# Questions and Answers on a Nanobody Interface with a YcfA-like Protein

The target is a YcfA-like protein from Prevotellaceae.

Target sequence: MAVNNFIVTFASSNEDKVFFKRTKIMKYSELYRKLKKAGCFLLRHGGRHDIWSNPANGKSAVVPRHGTGEVPQGTLKSIYQELGL

Starting nanobody, numbered sequentially along the chain: EVQLVESGGGLVEAGGSLRLSCVASGLTLPPYAMAWFRQVPGQEREFVSHINWIVDIEYYADSVKGRFTISRDNAKNAMYLQMNELKPDDTAVYYCAATTGPTLSQSSADGWRFWGQGTQVTVSS

A model of the two together, with the target as the first chain:
Amino acid sequence: MAVNNFIVTFASSNEDKVFFKRTKIMKYSELYRKLKKAGCFLLRHGGRHDIWSNPANGKSAVVPRHGTGEVPQGTLKSIYQELGL
Amino acid sequence: EVQLVESGGGLVEAGGSLRLSCVASGLTLPPYAMAWFRQVPGQEREFVSHINWIVDIEYYADSVKGRFTISRDNAKNAMYLQMNELKPDDTAVYYCAATTGPTLSQSSADGWRFWGQGTQVTVSS
């Protein structure tokens, strides 16, 4: 069982989101730069998404192509896990 | 010369907490990733947790998830492991490991290039 994620969630009434907010807002343009820095590369374009590959382990992930869009947290973690990062 | 130095081990009662530290020196660039493994005599080193320094994401072995938290300090090239709710089964020598580039498997000891000398953690019941 486990559990938990806590990054501290709370809905603040005053707006605070605080830490969580600071660590979570990543745009797709930043994600692409981090993937390249981590050793991954764009393998192939698709319609609204691209296939990225990690040559160190042979894994790949489907990554939406939305440079100005924000990456949802679950999507970010899934992409990192699928690439073995 | 790359050196990893662990500290923070010791004796603690079950249910208690310890915080391990590992400082890397001798690297001309920040590490790509760093990890904690542990080993009980007679067994192979077991993956505990790692953190990727480039994308800042952490992973944990199922046996420690929820109880242990890995973190880092880029300015010091340091990595930490906060261990809470310790159990006798957590008794082991804990090793810090690092790599300067991507590896085939991060949960296998073979994927890590540099190792510290280890720090003993003993959890008594």

Every structure and every outcome below is computed by structure prediction; none has been measured at the bench.

## CDR1 and CDR2: Tyr32 and Ile54

Q: Tyr32 sits in CDR1 of the starting nanobody, which is the first parent. What happens with the change Tyr32→Phe, which keeps the aromatic ring and removes the hydroxyl?

A: The Phe version is inferior by the score, so the parent stays. In the parent, the Tyr32 side chain hydrogen-bonds to the backbone of the target's Ala38 and rests against that same residue. Phe cannot make this bond, which probably explains the drop. The model gives no reliable placement for the variant, so its own contacts remain unknown.

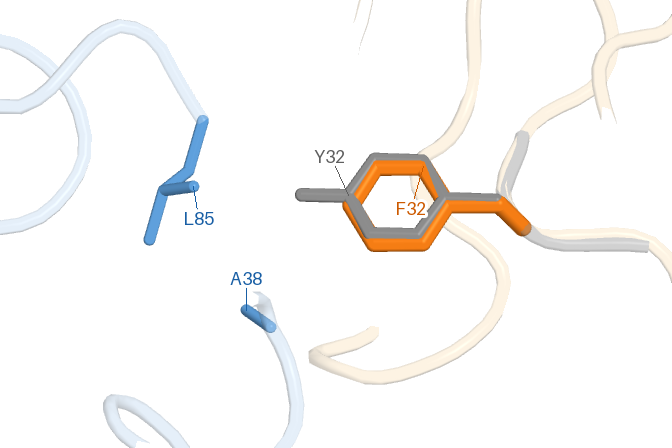
Tyr32→Phe laid onto the parent's pose, with the old side chain in gray, the new one in orange and the target's Ala38 and Leu85 in blue. Each close-up shows one of several predicted models, with close polar atoms joined by dashes; the text goes by what most predictions agree on, which may be fewer bonds.

Q: Ile54 lies in CDR2. Does the change Ile54→Leu, between two greasy side chains of equal size, matter?

A: It matters a great deal: Leu is far inferior by the score, and the parent is kept. Ile54 packs against the target's Lys37 and Ala38. Since size and polarity are matched, the likely difference is shape, as the two side chains branch at different points. That is only an inference, because the variant has no trustworthy predicted pose to inspect.

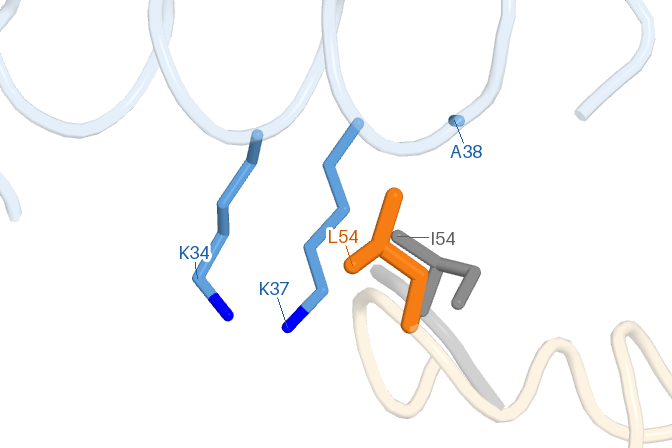
Ile54→Leu laid onto the parent's pose, beside the target's Lys34, Lys37 and Ala38.

## CDR3 and CDR2: Arg113, Val55, Thr103 and Ile57

Q: Arg113 is near the end of CDR3. What does the change Arg113→Ser do, trading a long, positively charged side chain for a small neutral one?

A: Very little: the two designs are level by the score, and the parent stays. Neither Arg113 nor Ser113 holds a steady contact with the target, so the charge at this position appears to do no work at the interface.

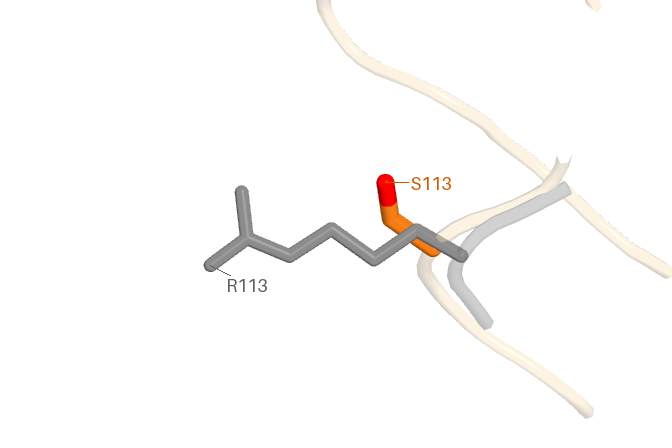
Arg113→Ser in CDR3, with no target residue close enough to be drawn.

Q: Val55 is next to Ile54 in CDR2. How does the change Val55→Glu fare, putting an acidic side chain where a small greasy one was?

A: Glu is far inferior by the score, and the parent carries on. Val55 packs against Lys34, Tyr80 and Leu85 of the target. A negative charge might be hoped to pair with Lys34, but the more likely story is that Glu is a poor replacement for a greasy side chain resting on Tyr80 and Leu85. No dependable pose comes out for the variant, so this can't be checked against its contacts.

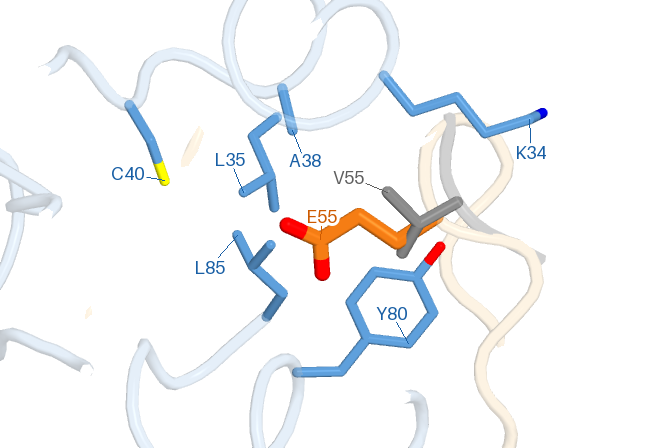
Val55→Glu laid onto the parent's pose, near the target's Lys34, Tyr80 and Leu85, with Leu35, Ala38 and Cys40 also drawn.

Q: Thr103 is in the middle of CDR3. Is anything gained or lost by the change Thr103→Val, which replaces a hydroxyl with a methyl group at nearly the same size?

A: Neither, as the score puts the two on a par and the parent remains. Both side chains make only slight contact with the target's Ala56 and Asn57. With so little touching, a swap in polarity probably has little to act on.

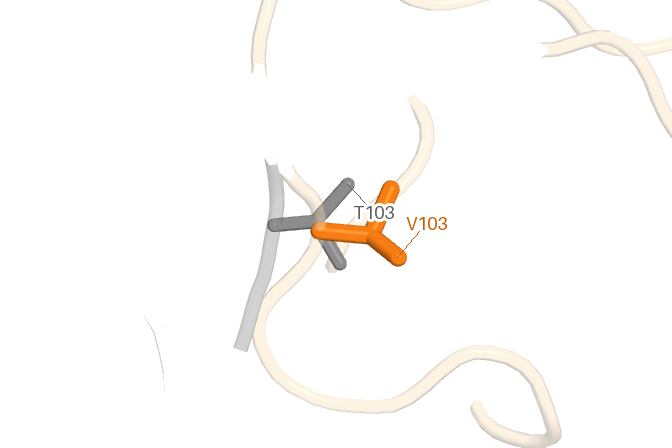
Thr103→Val, with the parent laid onto the new pose and no target residue close enough to be drawn.

Q: Ile57 is further along CDR2. What follows from the change Ile57→Thr, to a smaller side chain that carries a hydroxyl?

A: Thr is superior by the score, and this design becomes the new parent. Ile57 packs on the target's Lys77 and Tyr80. Thr57 gives up Lys77, keeps Tyr80, and adds both packing on Leu85 and a side-chain hydrogen bond to the backbone of Leu85. That new bond is a plausible source of the gain. It comes with a small loss nearby, where Val55 no longer packs on Lys34.

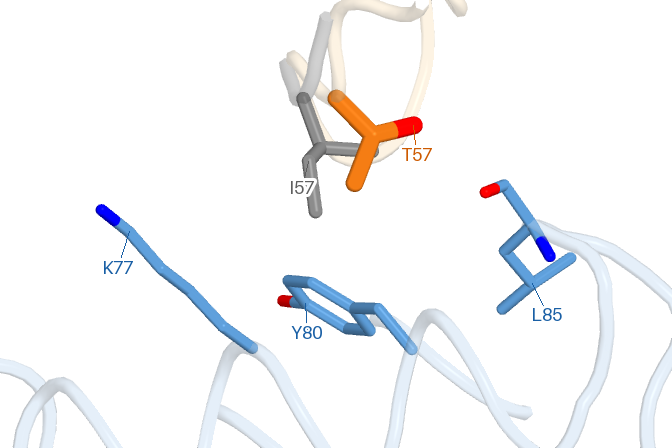
Ile57→Thr in CDR2, with the target's Lys77, Tyr80 and Leu85.

## CDR1 and CDR2 in the Thr57 parent: Tyr32 and Ile54

Q: With Thr57 in place, how does the change Tyr32→Asn do, swapping the aromatic ring for a short polar side chain?

A: Asn is far inferior by the score, so the Thr57 design remains the parent. Tyr32 still packs on Ala38 of the target and hydrogen-bonds to its backbone. Asn can form hydrogen bonds too, but it is much smaller and has no ring, so it probably cannot fill the same space. The model does not settle on a pose for it.

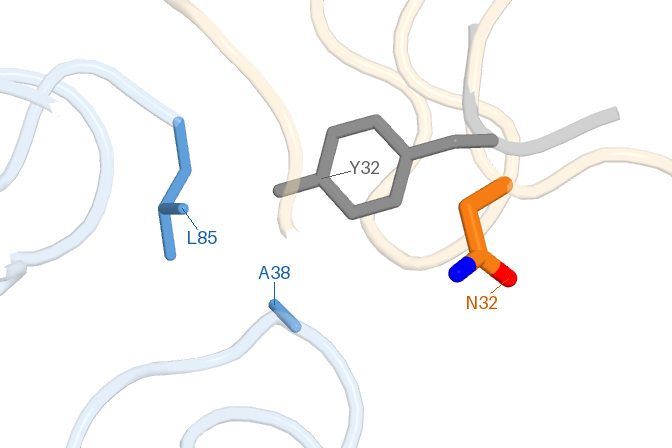
Tyr32→Asn in CDR1, with the target's Ala38 and Leu85.

Q: Can a flexible, unbranched side chain serve in CDR2, as in the change Ile54→Met?

A: Not according to the score, which places Met far below the parent, and the parent stays. In this parent, Ile54 packs on the target's Lys37 and Ala38, while its own backbone hydrogen-bonds to Lys34. Met is also greasy, so greasiness alone seems not to be enough, and the compact, branched shape of Ile may be what counts. With no firm pose for Met, the contacts cannot confirm this.

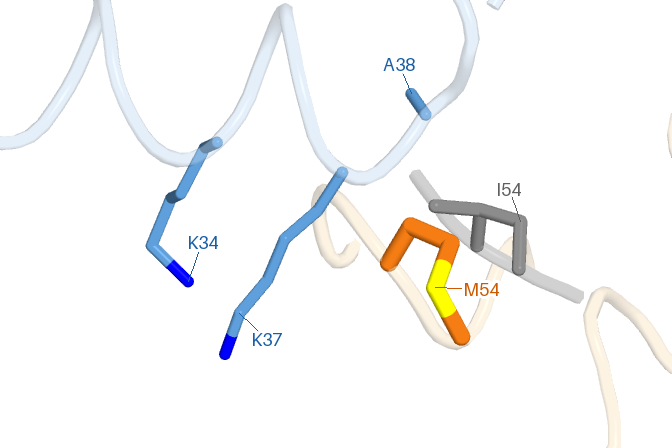
Ile54→Met in CDR2, with the target's Lys34, Lys37 and Ala38.

## CDR3: Trp112, Pro102 and Gly101

Q: Trp112 is next to Arg113 in CDR3. What is the effect of the change Trp112→Tyr, from a large aromatic side chain to a smaller one with a hydroxyl?

A: Tyr is superior by the score, and the design with both Thr57 and Tyr112 becomes the parent. Yet neither Trp112 nor Tyr112 has a steady contact with the target. The contacts therefore leave the gain unexplained, and any benefit would have to be indirect.

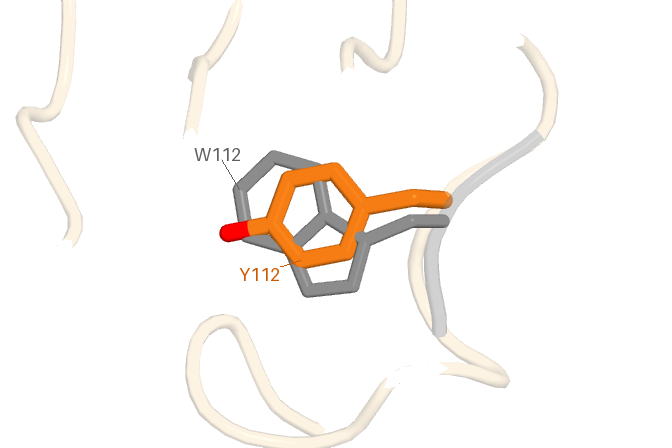
Trp112→Tyr, with the old parent laid onto the new pose and no target residue close enough to be drawn.

Q: Pro102 sits early in CDR3. What comes of the change Pro102→Asn, which brings in a polar side chain able to hydrogen-bond?

A: The Asn version is inferior by the score, and the parent holds. This is surprising from the contacts alone. Pro102 only grazes the target's Ala38, Gly39 and Ala56, whereas Asn102 hydrogen-bonds to the backbone of Ala38 and to the target's Asn54, and packs on Ala56. The predicted contacts improve while the score falls, and nothing in them says why.

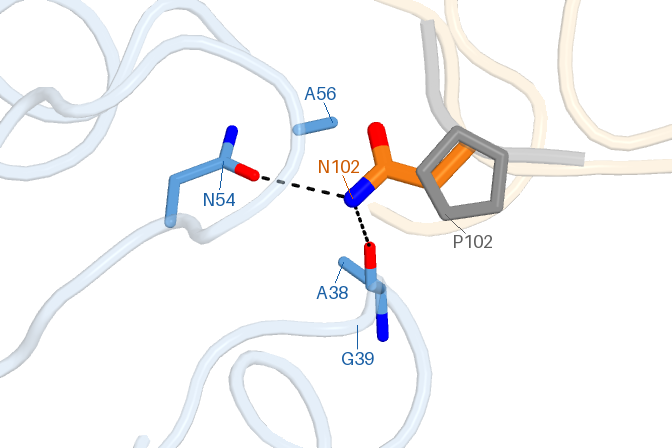
Pro102→Asn in CDR3, with the target's Ala38, Gly39, Asn54 and Ala56.

Q: Gly101 has no side chain at all. Does the change Gly101→Arg, adding a long positive one, find anything to hold?

A: Apparently not, since the result is level with the parent, which stays. Neither residue makes steady contact with the target, so the added size and charge seem to go unused.

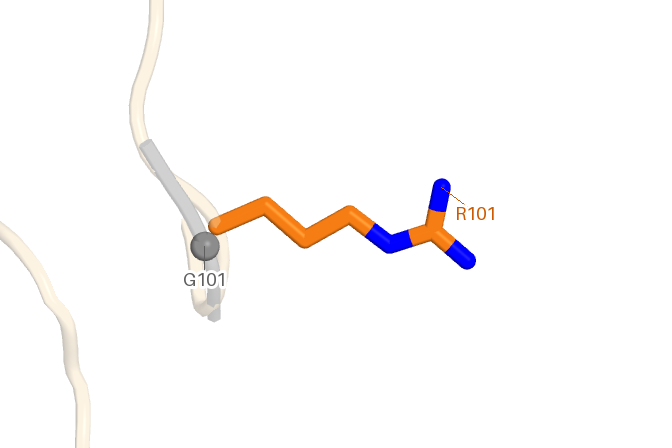
Gly101→Arg in CDR3, with no target residue close enough to be drawn.

## CDR1: Tyr32 in the Tyr112 parent

Q: What if CDR1 offers a purely greasy side chain without a ring, through the change Tyr32→Leu?

A: Leu is far inferior by the score, and the parent is retained. The binder's predicted pose shifts, and Leu32 ends up with no steady target contact, where Tyr32 had both packing on Ala38 and a hydrogen bond to its backbone. Leu offers neither a ring nor a hydroxyl, which probably accounts for the loss.

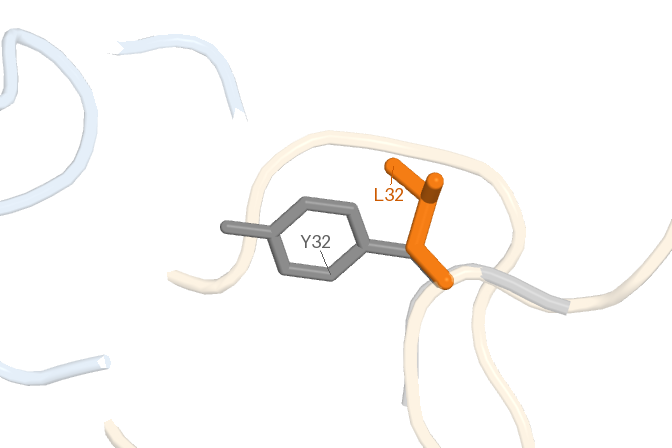
Tyr32→Leu, with the parent laid onto the new pose and no target residue close enough to be drawn.

Q: The change Tyr32→Asn returns, this time in a parent that also carries Tyr112. Does the new background alter the answer?

A: It does not: Asn is again far inferior by the score, and the parent stands. The same packing and hydrogen bond to Ala38 are at stake, and once more the variant has no reliable pose. The likely reason is also the same, a side chain too small to replace Tyr.

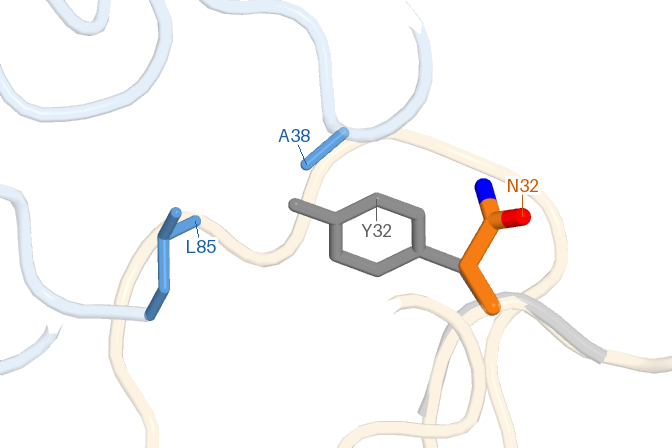
Tyr32→Asn laid onto the parent's pose, with the target's Ala38 and Leu85.

## CDR3 and CDR2: Leu104, Asp56 and Thr57

Q: Leu104 is in CDR3. Does the change Leu104→Phe, to a larger aromatic side chain, make a difference?

A: Hardly any, as the score rates the two as equals and the parent stays. Both Leu104 and Phe104 pack on the target's Asn57, so this spot seems to accept either greasy side chain.

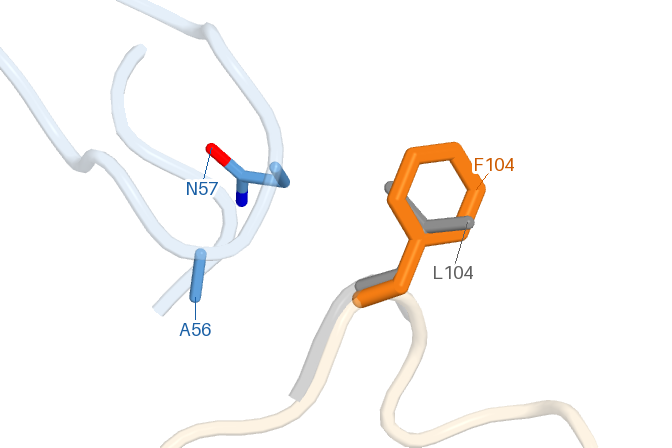
Leu104→Phe in CDR3, with the target's Ala56 and Asn57.

Q: Asp56 sits between Val55 and Thr57 in CDR2. What does the change Asp56→Glu bring, keeping the negative charge on a slightly longer side chain?

A: Nothing the score can separate, so the parent remains. Neither acid has a steady contact with the target, and the extra length appears not to create one.

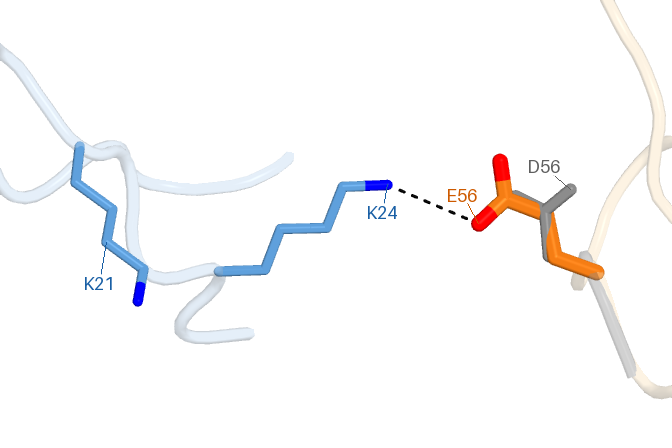
Asp56→Glu in CDR2, with the target's Lys21 and Lys24.

Q: What happens with the change Thr57→Ile, which restores the starting residue in a parent that now has Tyr112?

A: Ile is inferior by the score, and the parent is kept. Ile57 packs on the target's Lys77 and Tyr80, but the packing on Leu85 and the hydrogen bond to its backbone disappear. The pose shifts and brings new contacts: Asn52 packs on Leu85, Glu58 forms a salt bridge with the target's Lys21, and Tyr59 packs on Gln81. These do not make up the difference, which fits the idea that the Thr57 hydrogen bond is valuable.

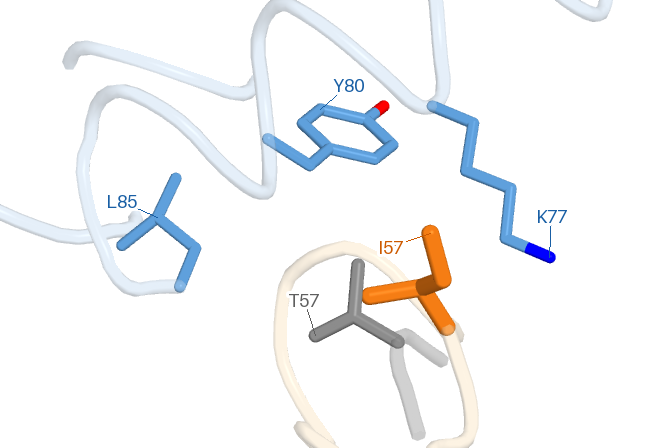
Thr57→Ile in CDR2, with the target's Lys77, Tyr80 and Leu85.

## The whole interface

Q: Which design is the overall best?

A: It is the parent from the Trp112→Tyr round, which differs from the starting nanobody by Ile57→Thr and Trp112→Tyr. It is far superior to the start by the score, though its predicted interface is only moderately confident.

Final nanobody: EVQLVESGGGLVEAGGSLRLSCVASGLTLPPYAMAWFRQVPGQEREFVSHINWIVDTEYYADSVKGRFTISRDNAKNAMYLQMNELKPDDTAVYYCAATTGPTLSQSSADGYRFWGQGTQVTVSS

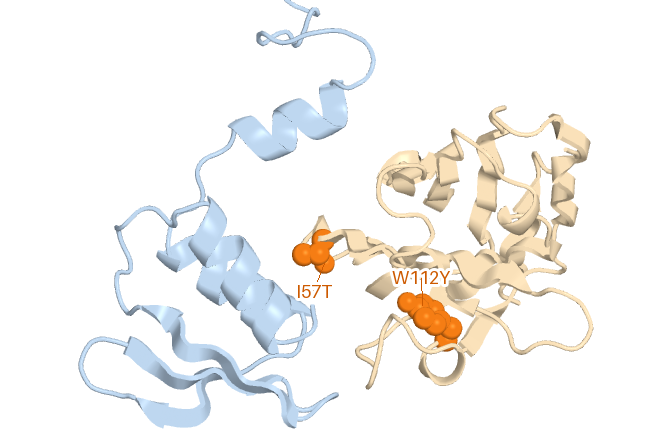
The whole final complex, with the target in pale blue, the binder in pale orange and the side chains that differ from the start as orange spheres.

Q: What does this target want from a binder?

A: The predictions favor a CDR1 and CDR2 that fit closely around Ala38, Tyr80 and Leu85 of the target. At position 32 they favor Tyr, with both its ring and its hydroxyl: Phe is inferior, and Asn and Leu are far inferior. At 54 they favor Ile, and even other greasy side chains, Leu and Met, are best avoided. At 55 a small greasy Val suits Tyr80 and Leu85, while acidic Glu does badly. At 57 they favor Thr, which can bond to the backbone of Leu85, and the preference over Ile holds in both directions.

In CDR3, a greasy side chain at 104 suits Asn57, with Leu and Phe equally good. Pro is favored over Asn at 102, and Tyr over Trp at 112, but the contacts explain neither preference. The changes tried at 56, 101, 103 and 113 make no real difference, so these positions look tolerant, at least of those changes. Pro102→Asn adds a caution: more predicted contacts do not guarantee a better score.